Redesigning an antibody Fv against a YchJ-like domain

Our target was a YchJ-like middle NTF2-like domain-containing protein from Kiritimatiellota: MKFDKCPCGSGIDFEACCGGIVAGRREALTAEALMRSRYTAYILKKVDYLVETTHPDERSDDLAGSIRKWMRQVEWLKLHVVATEGGSDLDEFGQVEFIAEYIANSGPGRHHECSVFEKVDGKWCYVGEECE

Our starting binder was this antibody Fv: VH: EVQLVESGGGLVQPGKSLKLSCEASGFKFSRSGMHWVRQAPGRGLESVAYISFNGSTKKYADAVKGRFTVSRDNAKNLLFLQMNILKSEDTAMYYCARGKTILSYWGQGTMVTVSS VL: DIQMTQSPSSLPASLGDRVTINCQASQDIGKRLNWYQQKPGKAPKLLIYYAQFLQDGVPSRFSGSGSGRDSSFTISSLESEDIGSYYCQQFLSYPFTFGPGTKLEIK

In silico complex, binder last:
């Protein structure tokens, strides 16, 4: 896939936004930046990146398989970051609430999640959703 | 099914205290932020307090700051509002609501009347 | 605090009418706005979130649009069960302020 503007919807050029982060050239400095990079990684089919950015305690044996299943079931269309709490460069915890629009075999849908993030050894990691 | 049941309202004199409770069921309470929202008789809706899922963040409307305290007991699925130094302006139906930015489910409310 | 206004404050309408309620914020809130319905004697109910998304179980005749300072809520064909008050609420910053409400009546 090739992108001019980042598919996360930030309006920033792909490389300066999620592209460099997913490729490992830059770190996500905020929970929001990590969340956006993970959304983009789903689009780019970057399973290893999604595993590596999941909190170590949440890496079940079937995590990569679950991620691949999700990737096969939906085509992501648009991301809306609706709110954040904490998750700044200086914080240890953060939350990012978002709505992601998608299309699946059953038609259009949307995924609403309030995601929790923590720093592990100075790097933001995804922990899980607050509301299922 | 999601249920939120408020209790603890009643008639109270100005300057006194009251503690409201909200009992939650049908969802993972410990994973959800919660709000208190009030409505004076014949009036519109007014945010009162917010508490994050683990209680680490609490927010208050200016009108109640310093007088009201929101808290939660995740083991018992209970949300609380401690209301101190009550004023006649605090007379309202008090609702608890589930959510962070999107108040997706609301209780039926409990009425608080502050009158001499 | 972000001030919210709504127009009209009262809206008599006939069954089958297209009804539109407007909401204005005192500053740019993007799409950080929800719409609630409150039937007489009942708790509020979420209808629309993030300016445009229909809450699960809400009939498709309800819709929302807008961004920035101006948002609108529409009922495409009014039904008798739609009587009640409608509130917008911004969620850009706490306190999450509500509009003063619009009372919808069947004439």
């Amino acid at each position: 896939m090739k992108f001019d503007k980042c598919p996360c919807g930030s309006g920033i050029d792909f490389e300066a936004c999620c592209g460099g982060i997913v490729a490992g050239r830059r770190e996500a400095l905020t929970a929001e930046a990590l969340m956006r990079s993970r959304y983009t990684a789903y689009i780019l089919k970057k399973v290893d990146y999604l595993v590596e950015t999941t909190h170590p305690d949440e890496r079940s044996d079937d995590l990569a398989g679950s991620i691949r299943k999700w990737m096969r079931q939906v085509e992501w269309l648009k991301l809306h970051v609706v709110a954040t709490e904490g998750g700044s460069d200086l914080d240890e915890f953060g939350q990012v609430e978002f709505i992601a629009e998608y299309i699946a075999n059953s038609g259009p849908g949307r995924h609403h999640e309030c995601s929790v993030f923590e720093k592990v050894d100075g790097k933001w990691c995804y922990v899980g959703e607050e509301c299922e | 099914e999601v249920q939120l049941v408020e209790s603890g309202g009643g008639l109270v004199q100005p300057g006194k205290s009251l503690k409201l409770s909200c009992e939650a069921s049908g969802f993972k309470f410990s994973r959800s932020g919660m709000h208190w929202v009030r409505q004076a008789p014949g009036r519109g809706l007014e945010s009162v307090a917010y508490i994050s899922f683990n209680g680490s963040t609490k927010k208050y409307a200016d009108a109640v700051k310093g007088r009201f305290t929101v808290s939660r007991d995740n083991a018992k699925n209970l949300l609380f509002l401690q209301m101190n130094i009550l004023k006649s302006e605090d007379t309202a139906m008090y609702y608890c609501a589930r959510g962070k930015t999107i108040l997706s489910y609301w209780g039926q409310g409990t009425m608080v009347t502050v009158s001499s | 605090d972000i001030q919210m206004t709504q127009s009209p404050s009262s809206l008599p309408a006939s069954l089958g009418d297209r009804v539109t309620i407007n909401c204005q914020a005192s500053q740019d809130i993007g799409k950080r706005l929800n719409w609630y319905q409150q039937k007489p004697g009942k708790a509020p109910k979420l209808l629309i979130y993030y300016a445009q998304f229909l809450q699960d179980g809400v009939p498709s005749r309800f819709s929302g649009s807008g961004s920035g300072r101006d948002s609108s809520f529409t009922i495409s064909s009014l039904e008798s069960e739609d009587i009640g008050s409608y509130y917008c609420q911004q969620f850009l910053s706490y306190p999450f302020t509500f509009g003063p409400g619009t009372k919808l009546e069947i004439k």

The site was a face of strands running from H80 and V82, past E85, E97 and I99, to R110, together with an acidic tail around E130. VL covered the H80 side, and VH reached the glutamates and tail. I'll mark binder residues VH or VL, numbered sequentially along each chain; unmarked residues are the target's.

Nobody measured binding here, and every structure and outcome was a computed prediction. Each step was compared with the best design so far, the reference.

Step 1. We began with VH S32->A and VL R32->H. The serine had grazed E130 and C131, and the arginine had hydrogen-bonded to the backbone of V81 and V82. The mutant was predicted to bind more avidly and became the reference. The alanine packed against E130, the histidine only brushed V82, and VH R31 gained a salt bridge to E58. A better-seated VH loop may have outweighed the lost bonds, though neither mutation was tested alone.

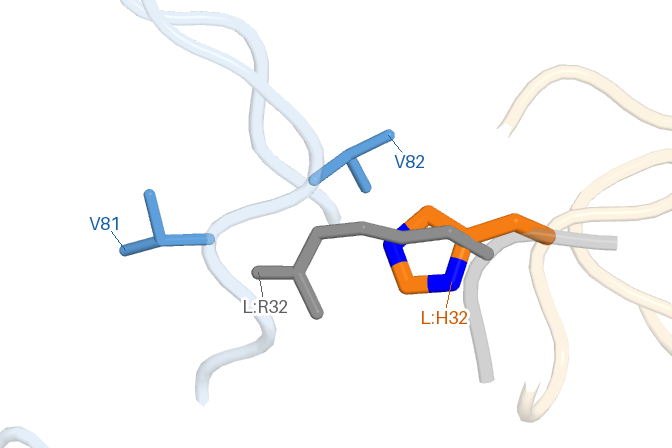
VL R32->H beside V81 and V82, with the old side chain gray, the new one orange and target residues blue. Each close-up shows one of several predicted models, with close polar atoms joined by dashes; the text counts only contacts that most of the models share.

Step 2. Next came VH G33->A and VH S104->D. The glycine's backbone had bonded to E130, while the serine had no lasting contact. In the model, the pair appeared to improve binding, and we carried both forward. The alanine just reached Q95, the aspartate made no stable contact, and VH R31 added packing against G128. Alanine may have stiffened the loop, but the contacts explained little.

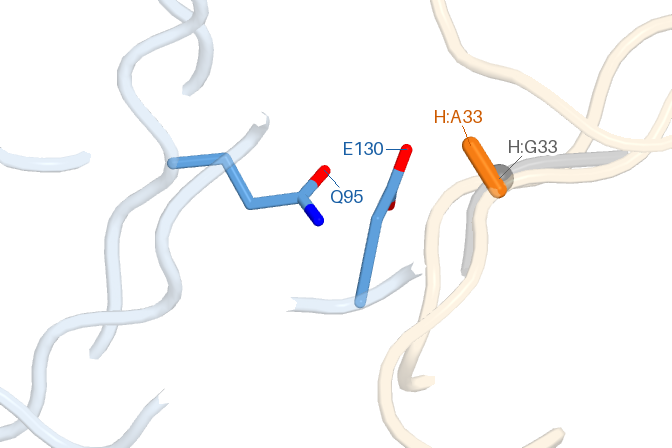
VH G33->A with Q95 and E130.

Step 3. We tried VH R31->Y with VH A32->S. The arginine had paired with E58, bonded to Q95 through its backbone, and lain against V116 and G128 to E130; the alanine had rested on E130. In this variant, the predicted hold on the target was far weaker. Both replacements kept that packing, and tyrosine added V127, but the E58 salt bridge was gone. Extra surface apparently could not replace the charge.

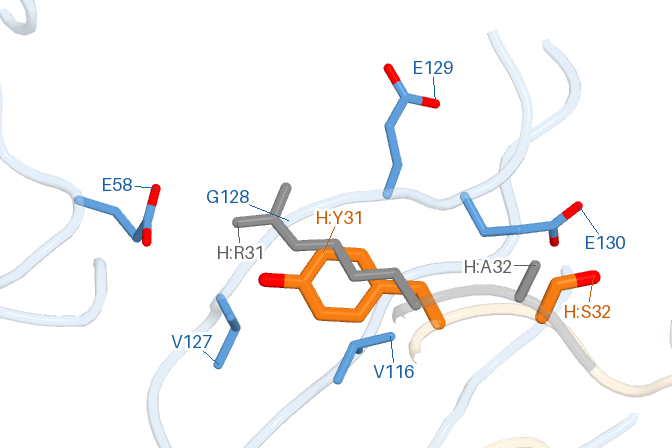
VH R31->Y and VH A32->S with E58, V116 and V127 to E130.

Step 4. At the same positions, which had engaged E58, Q95, V116 and the tail, we made VH R31->N and VH A32->G. Given these, the binder was expected to bind much worse. Asparagine packed only on E130, although the two new residues formed backbone bonds with C131 and E130, respectively. VH F53 lost F93, and VL Y49 lost H112. A shorter, neutral side chain beside a flexible glycine probably let the interface shift.

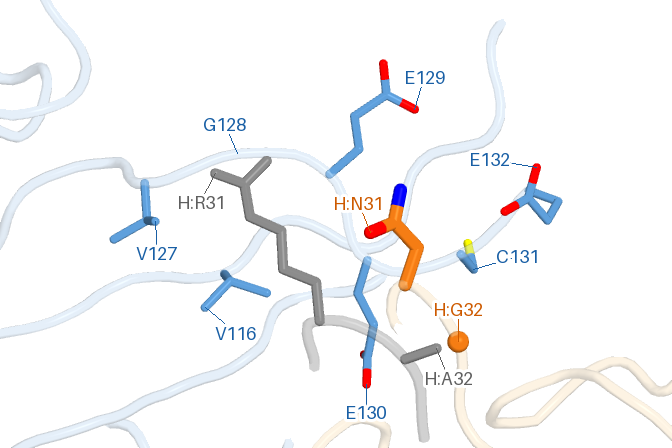
VH R31->N and VH A32->G with V116 and V127 to E132.

Step 5. We paired VH R31->K with VH K100->L. The arginine had linked E58 to the tail, and the lysine had formed a salt bridge with E85 while touching T84 and C114. With these mutations, predicted binding weakened sharply. The model could not place the binder reliably, so there were no new contacts to trust. Lysine keeps arginine's charge but lacks its broad hydrogen-bonding head; still, either mutation could have been responsible.

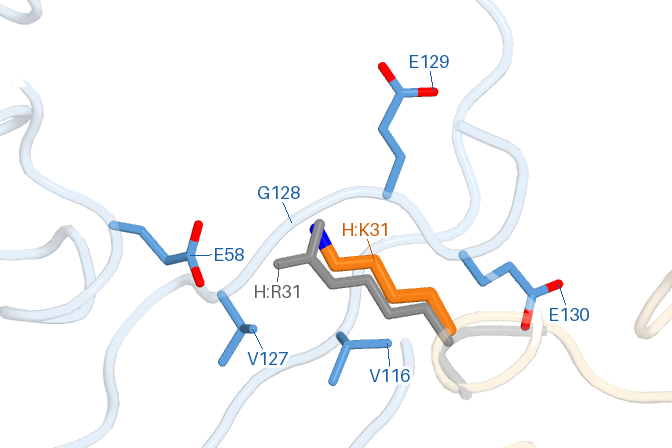
VH R31->K, laid onto the reference pose, with E58, V116 and V127 to E130.

Step 6. VH A32->S and VH A33->G restored two starting residues, replacing alanines that had packed on E130 and skimmed Q95. By the prediction, this probably impaired binding severely, and we kept the alanines. Serine still touched E130 and glycine regained its backbone bond there, but VH R31 slipped off G128 and E129. That suggested one or both alanines helped position the arginine.

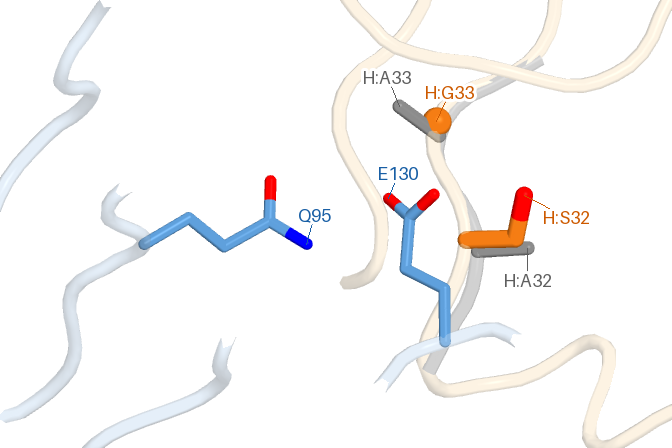
VH A32->S and VH A33->G with Q95 and E130.

Step 7. We then made VH F53->R and VL Q52->D. The phenylalanine had nestled against F93, Q95 and V116, whereas the glutamine had no persistent contact. This mutant was predicted to bind far less avidly than the reference. The new arginine retained only V116, the aspartate found no partner, and VH R31 lost Q95, V116 and G128. A charged group likely suited this largely nonpolar patch poorly, though the aspartate may have contributed.

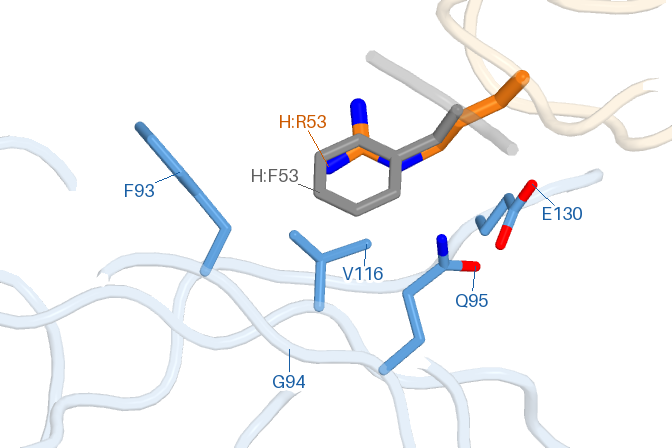
VH F53->R with F93, G94, Q95, V116 and E130.

Step 8. Here we combined VH F27->L and VL Y50->M. The phenylalanine had only grazed E130, while the tyrosine had covered H80, V82 and I99. The pair appeared to impair modelled binding and was dropped. Leucine brushed E130 and E132, and methionine kept V82 and I99 but missed H80. VL D56 also lost a salt bridge to R110. Perhaps a flat ring spanned these strands better than a flexible chain.

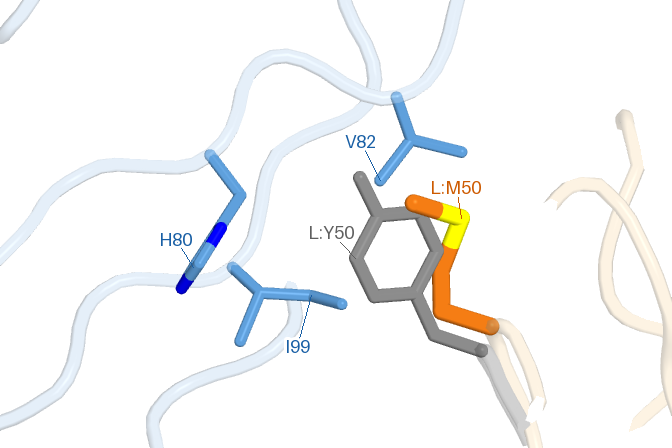
VL Y50->M with H80, V82 and I99.

Step 9. VL Y49->F removed one hydroxyl from a framework residue that had packed on I99 and H112 and hydrogen-bonded to R110. In this variant, the computed hold on the target was stronger, and it became the reference. The ring kept I99 and H112 and now packed against R110 too. The hydrogen bond had presumably been worth less than letting the ring settle against the arginine.

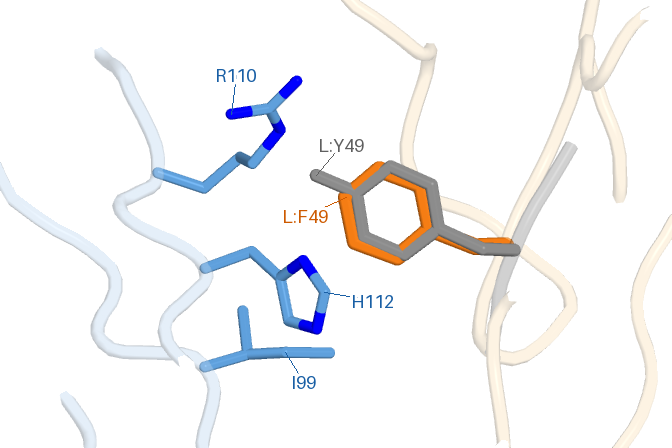
VL Y49->F with I99, R110 and H112.

Step 10. We tried VH R31->Y with VH F53->N. The arginine had held E58, Q95, V116 and the tail, and the phenylalanine had sat on F93, Q95 and V116. Given this pair, the binder was expected to bind much worse. It adopted a different pose, with tyrosine against W70, Q73, V74 and Y102, and asparagine without a stable partner. Changing two neighboring anchors together had probably dislodged it.

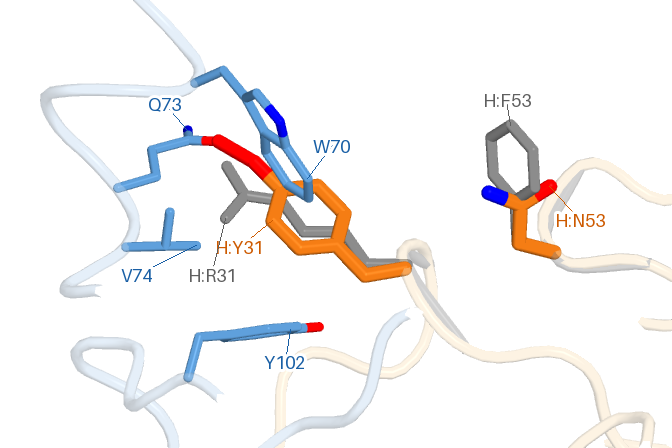
VH R31->Y and VH F53->N, with the old binder laid onto the new pose, beside W70, Q73, V74 and Y102.

Step 11. VH R31->N, on its own, replaced the residue that had bridged to E58 and lain across V116 and the tail. With it, predicted binding fell steeply. Asparagine kept the hydrogen bonds to Q95 and E129 and most of the packing, but lost E58 and G128; VH F27 and VH K28 also stopped packing on E130. This acidic corner seemed to need arginine's reach and charge.

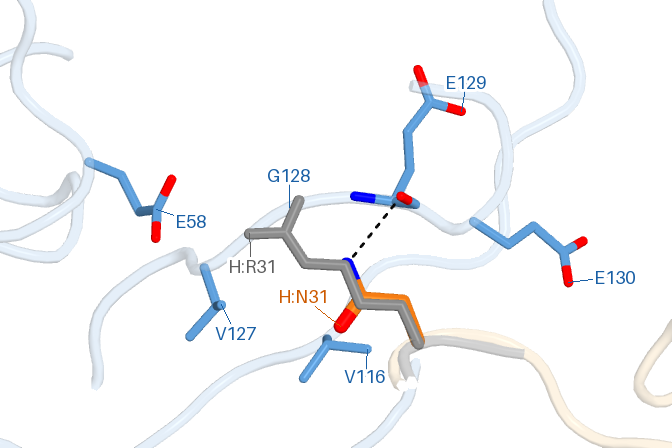
VH R31->N with E58, V116 and V127 to E130.

Step 12. We combined VH R31->Y with VH F53->L, again changing the partner of E58 and the tail, and the ring on F93, Q95 and V116. According to the model, this probably damaged binding badly. Leucine kept all three contacts. Tyrosine reached V127 but lost E58 and G128, while VH F27, VH K28 and VH R98 came away from E130. A loosened tail was a plausible cause.

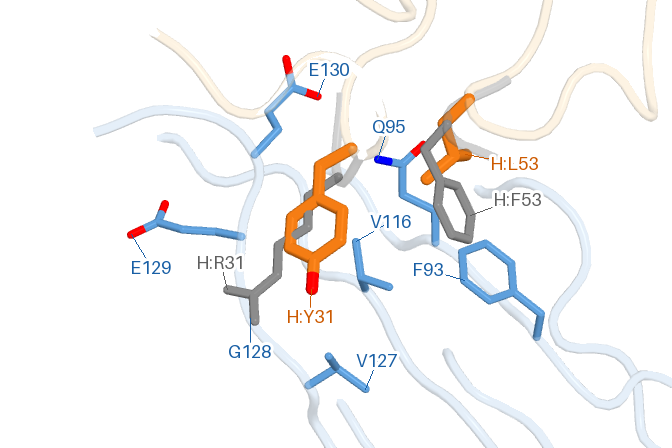
VH R31->Y and VH F53->L with F93, Q95, V116 and V127 to E130.

Step 13. Next were VH K28->L and VH F53->R. The lysine had packed on E130 and bonded to it backbone to backbone; the phenylalanine had covered F93, Q95 and V116. The mutant was predicted to bind much less avidly. The pose changed, putting leucine by Q73, A104 and S106, and arginine in a salt bridge with E129. As in step 7, arginine seemed a poor substitute for the ring, but again it had company.

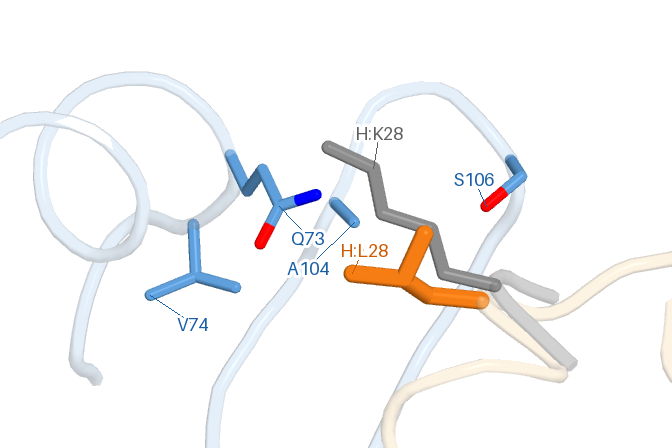
VH K28->L, with the old binder laid onto the new pose, beside Q73, V74, A104 and S106.

Step 14. VH G26->Q and VH S52->N changed residues that had only brushed E132 and E85, respectively. They appeared to impair predicted binding, and we kept neither. Glutamine made no lasting contact, and asparagine skimmed E85 and Q95. VH T57 lost its hydrogen bond to E85, and VH K100 lost A83, so the bulkier asparagine may have disturbed its neighbors.

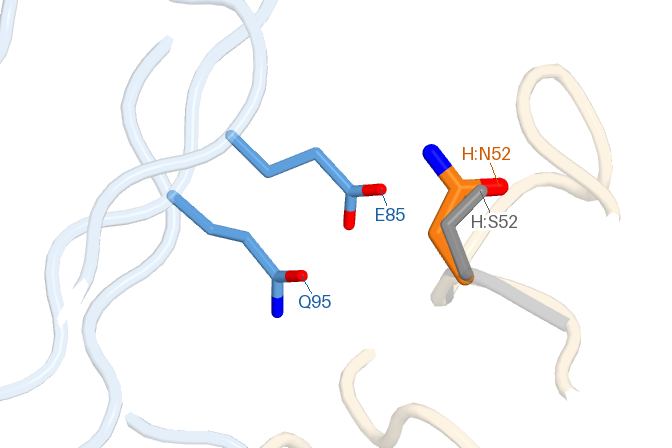
VH S52->N with E85 and Q95.

Step 15. We made VH R31->Y alone, replacing the arginine that had tied E58 to Q95, V116 and the tail. In this variant, the modelled hold was weaker. Tyrosine kept the packing and added V127, but lost the salt bridge and the bond to E129. The loss was smaller than with asparagine, perhaps because the ring covered more surface. It was also smaller than in step 12, suggesting that VH F53->L had carried its own cost.

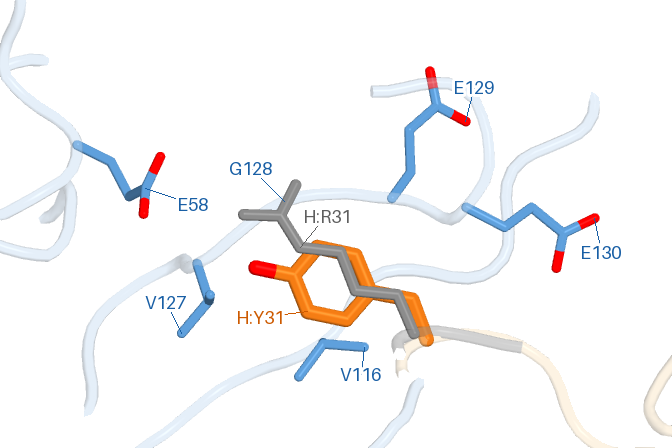
VH R31->Y with E58, V116 and V127 to E130.

Step 16. We paired VH K100->L with VL F91->T. The lysine had bridged to E85 and touched A83, T84 and C114, and the phenylalanine had rested on V82. Given both, the binder was expected to bind better, and this became the reference. Leucine packed on A83 and E97, and threonine made no stable contact. VL H32 now packed on V82 and VH S52 on E85, so neighbors may have compensated. This cast suspicion on VH R31->K in step 5, although the backgrounds differed.

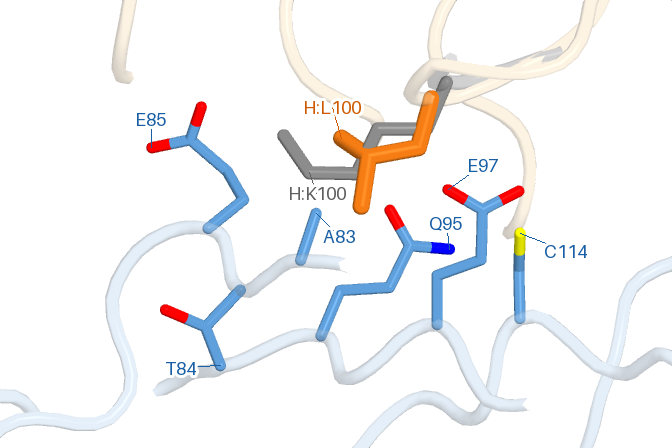
VH K100->L with A83, T84, E85, Q95, E97 and C114.

That design was the best overall, with a confidently modelled interface and much stronger predicted binding than the start. It carried VH S32->A, VH G33->A, VH K100->L, VH S104->D, VL R32->H, VL Y49->F and VL F91->T.

The final sequence was: VH: EVQLVESGGGLVQPGKSLKLSCEASGFKFSRAAMHWVRQAPGRGLESVAYISFNGSTKKYADAVKGRFTVSRDNAKNLLFLQMNILKSEDTAMYYCARGLTILDYWGQGTMVTVSS VL: DIQMTQSPSSLPASLGDRVTINCQASQDIGKHLNWYQQKPGKAPKLLIFYAQFLQDGVPSRFSGSGSGRDSSFTISSLESEDIGSYYCQQTLSYPFTFGPGTKLEIK

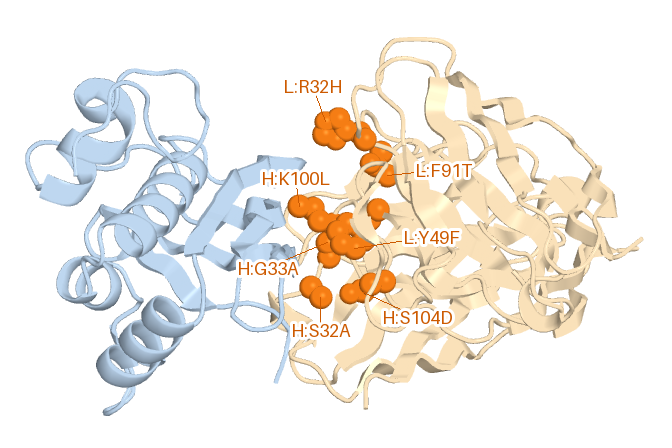
The final complex, with the target pale blue, the binder pale orange and side chains that differ from the start as orange spheres.

So what did this target want? Above all, the predictions favored arginine at VH 31, reaching E58 and lying along the acidic tail, with alanines at VH 32 and 33 beside it. They favored phenylalanine at VH 53 against Q95 and V116, and an aromatic cluster of VL F49, VL Y50 and VL F53 over H80, V82, I99, R110 and H112. Hydroxyls on VH Y50, VH T57 and VH T101 served E85 and E97, and leucine at VH 100 could stand in for a salt bridge, at least alongside VL T91.

The predictions argued against replacing VH R31, even with a ring that touched more residues. On the weaker evidence of paired mutations, they also disfavored polar or charged replacements for VH F53, losing the ring at VL 50, and added bulk at VH 52.